Engineer: The target is a bacterial ferritin-like domain-containing protein, with this sequence: MAKMKNLEDFLMDELKDIYSSEKQITKALPKMAKAATSPELKETFLNHLKETENQITRLEKISKLAGGRSLSGKKCVATEGLLEEGKELMEEDATPEVMDVALICAAQKVEHYEIATYGCAATYARLLGYTEVEELLNETLEEEKNADITLSTIADELNPEAMNGESDSDDSSISGKKSSSKRTASKGSSKGKKSSAKSRK

The starting minibinder is: DESEEEREERLAALAEKLAKERGLPEEVIEYFKVVAVDNKDYDDEKGKFSEDTLELFRILLKSMGYDPSIIR

This is the structural model for those sequences.
């Protein structure tokens, strides 16, 4: 393993990791779009596919600005693990509503990994005086933050659809247990859930 | 039996053919290939991609500013 002697060596190693991460994400996004039920969620994944392809191009520009060093030759293990978890979820037998919840969760885990990684890389670029590299990295960082916000917004609409499966439309059950905050929480009684008269269909 | 690499090459070629026959530019061809290779749901008996994949192609076209009806 080559010695990383300074911050610049570490930044370059991290850029290789990020490049692998983005390449892996482009392969996952069409599968997630196919697995999604909500048209808005499908479109979100395909829009992010386009964003991610642009982000790969932006990394290649960064490589040229940083002396033309190759970005290939490293595999991002963290992204591989996050995407494998997403693949396992897509293979589960779940209702369409639960599957959409799972896909959003898997996608947000990936976004937060990228937010952390791009934030670190941008900080290193700033300290090294690589102003244009920092600007490009921050551009992607903002895109990933916005993608996370978009997913949270969609989650606010879709996650409640998974609370009661496909059929629960009666909300009388929620009124029966306000005092249950007493010590009865240790019992396995099924009084807590139910409801929403909310319907999206 | 077809290897995974051979299947991916075939799916990419089928997606490219579909897009080129409809006059779509290289940037669209590239995205169609990515979707086709990763979803792997071409129906060999019907000679077409699954309806799920065709829907994704239409959504992709719309998001890129093209008429989604180009893909039927």

Analyst: All the structures and binding effects here are computed predictions, not measurements.

Engineer: The first candidate is L56F, in the binder's third helix, where leucine rests against the target's A33, K34 and L46. How does phenylalanine do?

Analyst: It is predicted to impair binding, so the starting design remains the parent sequence, the one each new edit is made on. No reliable bound arrangement emerges. Phenylalanine is hydrophobic too, but its rigid ring may fit poorly in the space leucine fills.

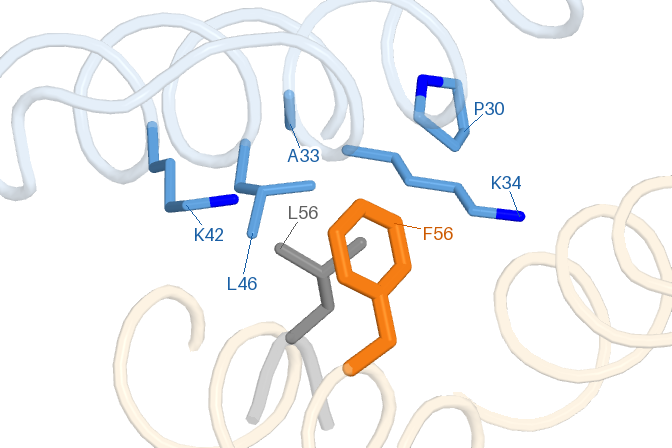
L56F, with the old side chain in gray, the new one in orange, and target residues P30, A33, K34, K42 and L46 in blue. These views use one predicted model apiece and draw its polar contacts as dashes; the text goes by what most predictions agree on, which may be fewer bonds.

Engineer: What about L56D, putting aspartate against that same patch?

Analyst: Predicted affinity falls, and leucine stays. Again the binder can't be placed with confidence. Although the target's K34 is nearby, the patch is largely nonpolar, and burying a charge there is probably costly.

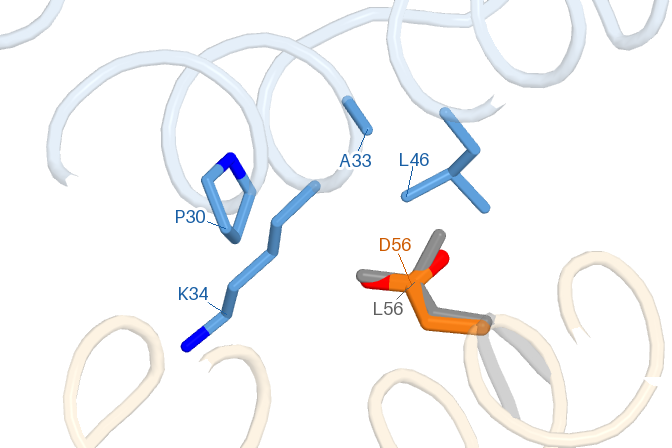
L56D laid onto the parent sequence's pose, beside target residues P30, A33, K34 and L46.

Engineer: In the binder's second helix, V35 touches the target's P30. What does V35I do?

Analyst: It is expected to enhance affinity, and this candidate becomes the parent sequence. Isoleucine reaches the target's L46. Its extra carbon likely fills a little more of the hydrophobic space between the proteins while keeping valine's branched shape.

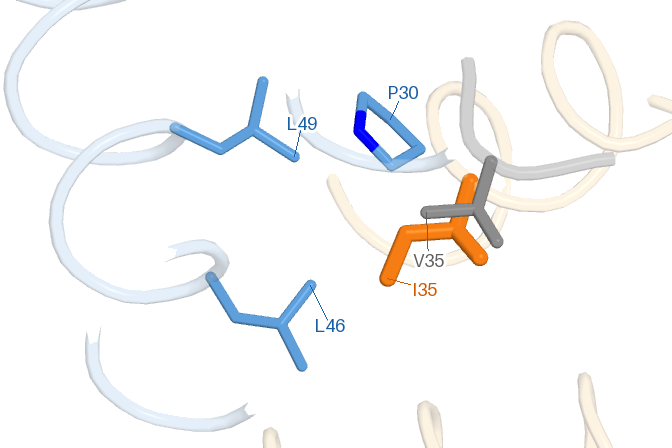
V35I with target residues P30, L46 and L49.

Engineer: Binder D52, in the third helix, lies against the target's K34. How does D52E compare?

Analyst: It scores below the parent sequence and is set aside. Glutamate carries the same charge and still touches that lysine, so the contacts don't explain the difference.

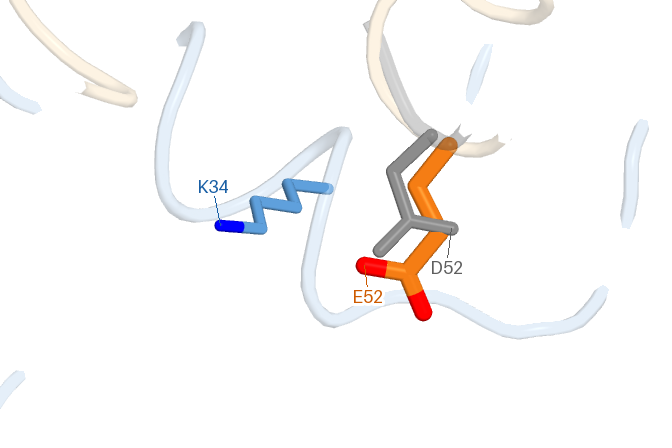
D52E beside the target's K34.

Engineer: And D52N, which puts a neutral amide beside that lysine?

Analyst: That is predicted to be harmful, so aspartate remains. Asparagine keeps the contact with target K34 and adds a hydrogen bond to its backbone. Losing the negative charge may outweigh that bond, though the glutamate result suggests that length matters as well as charge.

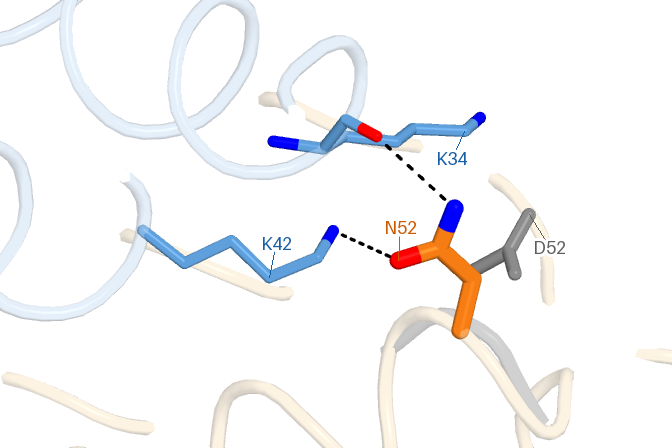
D52N with target residues K34 and K42.

Engineer: The binder's own position 34, in the second helix, is a valine touching the target's L49. What happens with V34I?

Analyst: Predicted affinity rises, and the edit joins V35I in the parent sequence. Isoleucine holds on to target L49 and also meets E53. The longer side chain probably covers more of the target helix, including the nonpolar stem of that glutamate.

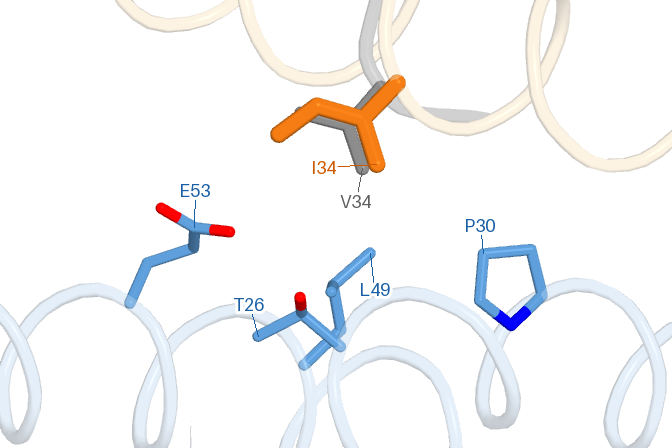
V34I with target residues T26, P30, L49 and E53.

Engineer: Binder N39, also in the second helix, hydrogen-bonds to the backbone of target P30 and K31 and nestles against P30 and K34. What about N39Q?

Analyst: It is expected to reduce affinity sharply and isn't kept. The prediction gives no dependable complex. Glutamine offers the same amide one carbon farther out, and since a helical backbone can hardly move to meet it, the hydrogen-bond geometry is plausibly spoiled.

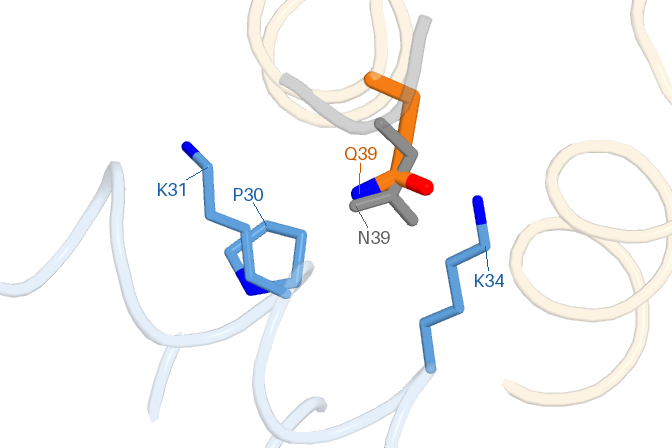
N39Q with target residues P30, K31 and K34.

Engineer: L60, in the binder's third helix, leans on the target's K50. How does L60A fare?

Analyst: It scores far below the parent sequence, which stands. How this candidate would sit on the target is uncertain. Lysine has a long hydrocarbon stem beneath its charge, and alanine is probably too short to cover it.

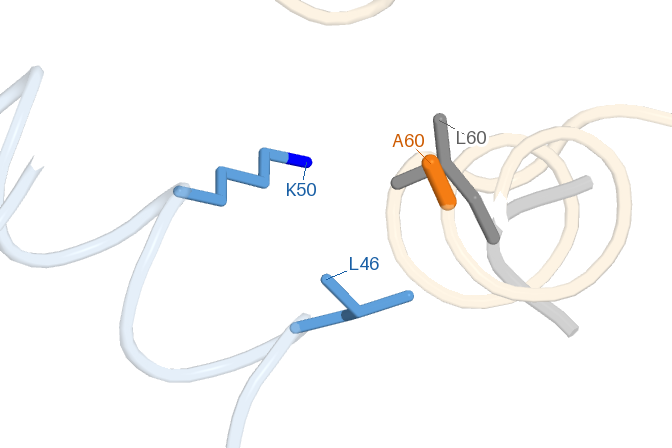
L60A with target residues L46 and K50.

Engineer: A turn along that helix, binder S63 hydrogen-bonds to the same lysine. What does S63Y do?

Analyst: It is predicted to impair binding severely, so serine stays. There is no trustworthy arrangement to read contacts from. Tyrosine also has a hydroxyl, but at the end of a large ring, which may both displace the bond and crowd the interface.

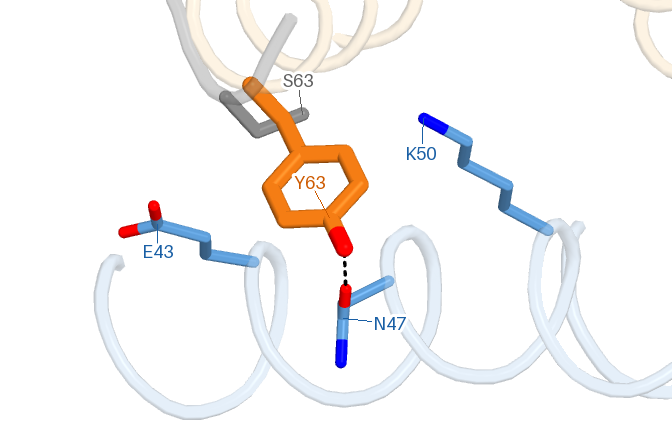
S63Y with target residues E43, N47 and K50.

Engineer: Binder D38, in the second helix, touches target K27 and P30, and its backbone hydrogen-bonds to K31. What comes of D38A?

Analyst: Predicted affinity rises substantially, and D38A enters the parent sequence alongside both isoleucines. Alanine sits against target P30 and K31, while binder N39 gives up its hydrogen bond to the K31 backbone. An aspartate near lysines looks attractive, but this one formed no salt bridge. It may have been shedding water against the proline for little return, a cost that a methyl group avoids.

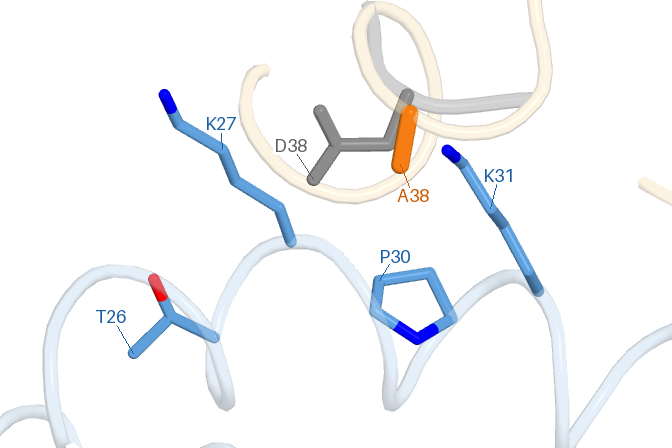
D38A with target residues T26, K27, P30 and K31.

Engineer: Back at binder L60, which lies along the target's K50, what about L60M?

Analyst: It is predicted to be harmless but no real gain, so leucine is retained. Methionine touches target L46 as well as K50, and the backbone of binder S63 gains a hydrogen bond to K50. Meanwhile, binder N39 no longer presses against target P30, nor binder L56 against target K42. These shifts may cancel out. Taken with alanine, this suggests the position needs a sizeable nonpolar side chain, with some freedom in shape.

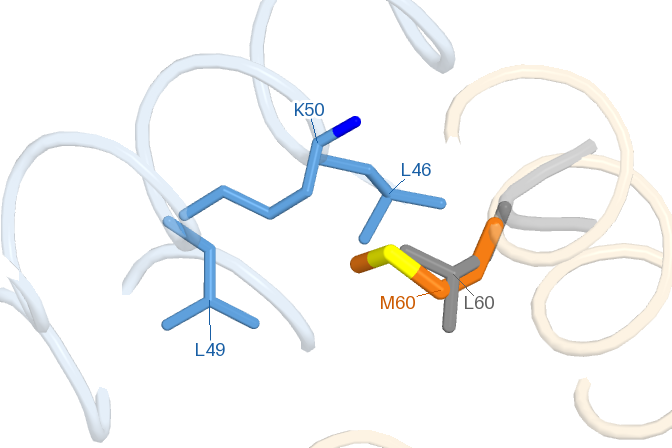
L60M with target residues L46, L49 and K50.

Engineer: Binder L56 now contacts the target's A33, K34, K42 and L46. How does L56A do?

Analyst: It is expected to reduce affinity and is dropped. Alanine reaches only target L46. Binder N39 also loses its hydrogen bond and packing with target P30, and binder E55 parts from target K42. Leucine thus seems to help seat its neighbors as well as fill its own site.

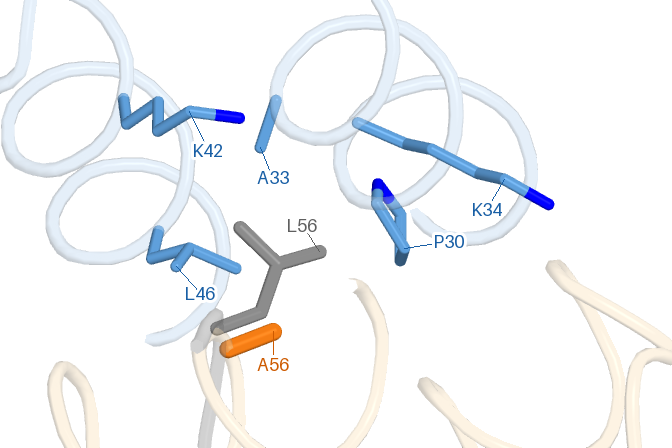
L56A with target residues P30, A33, K34, K42 and L46.

Engineer: And L56W, placing tryptophan among those same target residues?

Analyst: Predicted affinity falls steeply, and the parent sequence is unchanged. No convincing docked structure appears, and the double ring is likely too bulky. With phenylalanine, aspartate and alanine also scoring lower, the site appears to favor a medium-sized aliphatic side chain.

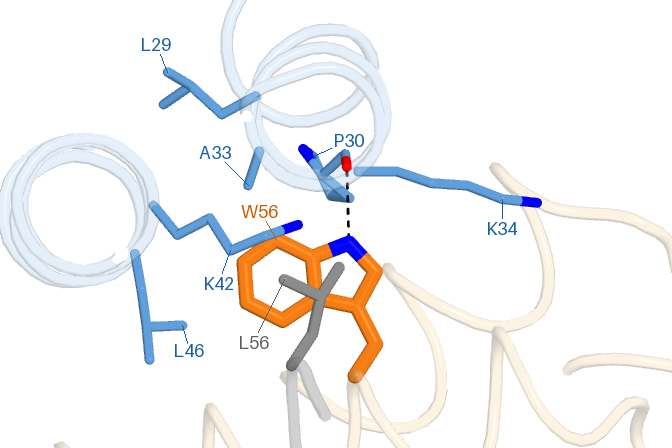
L56W with target residues L29, P30, A33, K34, K42 and L46.

Engineer: Binder I34 rests on the target's L49 and E53. What is the effect of I34N?

Analyst: That candidate scores below the parent sequence, so isoleucine carries on. Asparagine still touches target L49 and forms a hydrogen bond with E53. The bond has to compete with water, and it probably doesn't repay the loss of hydrophobic surface.

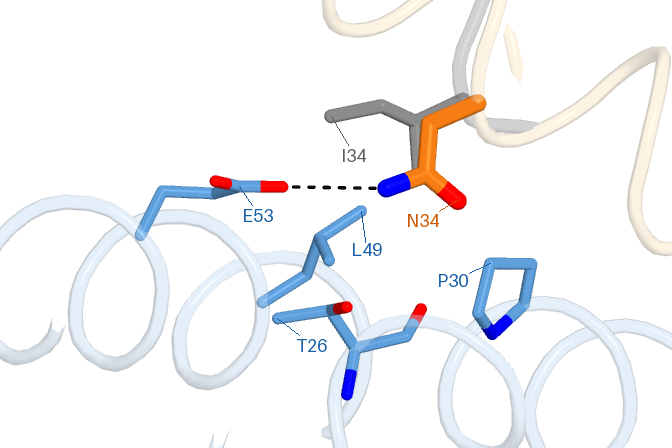
I34N with target residues T26, P30, L49 and E53.

Engineer: D41, in the loop between the binder's second and third helices, makes a salt bridge with the target's K34. What about D41H?

Analyst: It is predicted to be very harmful and isn't adopted. Histidine touches the lysine and hydrogen-bonds to it, but is mostly uncharged at neutral pH. That points to charge pairing as the main contribution of aspartate here.

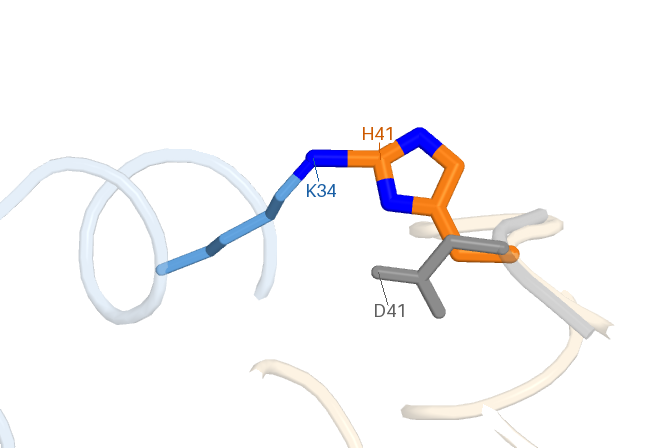
D41H beside the target's K34.

Engineer: How does D41Y do in place of that salt-bridging aspartate?

Analyst: It is expected to reduce affinity greatly, so aspartate stays. Tyrosine finds no consistent partner on the target. Packing is also lost between binder N39 and target P30, and between binder L56 and target K42. Both replacements remove the negative charge, which is the likeliest shared cause.

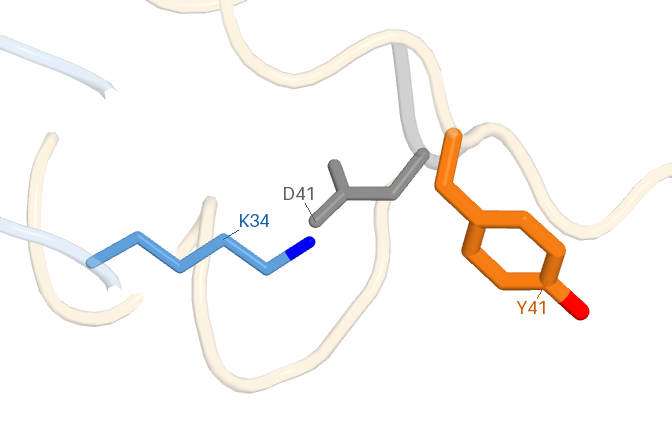
D41Y beside the target's K34.

Engineer: Binder M64, in the third helix, lies against the target's K50. What does M64E give?

Analyst: Predicted affinity is about level, and the parent sequence keeps methionine. Glutamate forms a salt bridge with that lysine. Here a charge pair and a nonpolar contact may be worth roughly the same.

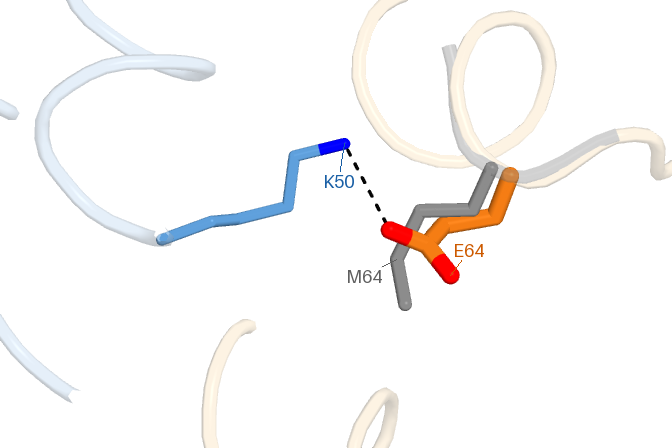
M64E beside the target's K50.

Engineer: Which design comes out best overall?

Analyst: The one carrying V34I, V35I and D38A. It is predicted to bind far better than the starting design, and its interface is modelled with confidence. Its sequence is: DESEEEREERLAALAEKLAKERGLPEEVIEYFKIIAVANKDYDDEKGKFSEDTLELFRILLKSMGYDPSIIR

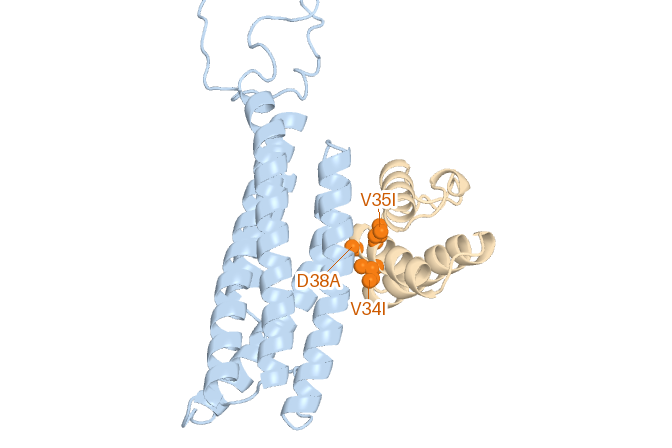
The whole final complex, with the target in pale blue, the binder in pale orange, and the side chains that differ from the start as orange spheres.

Engineer: So what does this target want from a binder?

Analyst: The predictions favor closely fitted nonpolar side chains against a lysine-rich helical surface, supported by well-placed polar contacts. On the binder's second helix, that means isoleucine at 34 against target L49 and E53, isoleucine at 35 against target P30 and L46, and a small, uncharged alanine at 38 against target P30 and K31. On the third helix, they favor leucine at 56, amid target A33, K34, K42 and L46, and leucine or methionine at 60, along target K50. Binder Y31 and I59 also line the interface, though no candidate tests them.

Among the binder's polar residues, the predictions favor asparagine at 39 for the backbone of target P30, aspartates at 41 and 52 beside target K34, and serine at 63 for target K50. Position 64 takes methionine or glutamate about equally.

They argue against aromatic rings at binder positions 56 and 63, a negative charge at 56, trimming 56 or 60 to alanine, lengthening 39 or 52, and removing the charge at 41 or 52. A new hydrogen bond is no guarantee either: at binder positions 34, 41 and 52, candidates that gain one while giving up hydrophobic bulk or charge all have lower predicted affinity.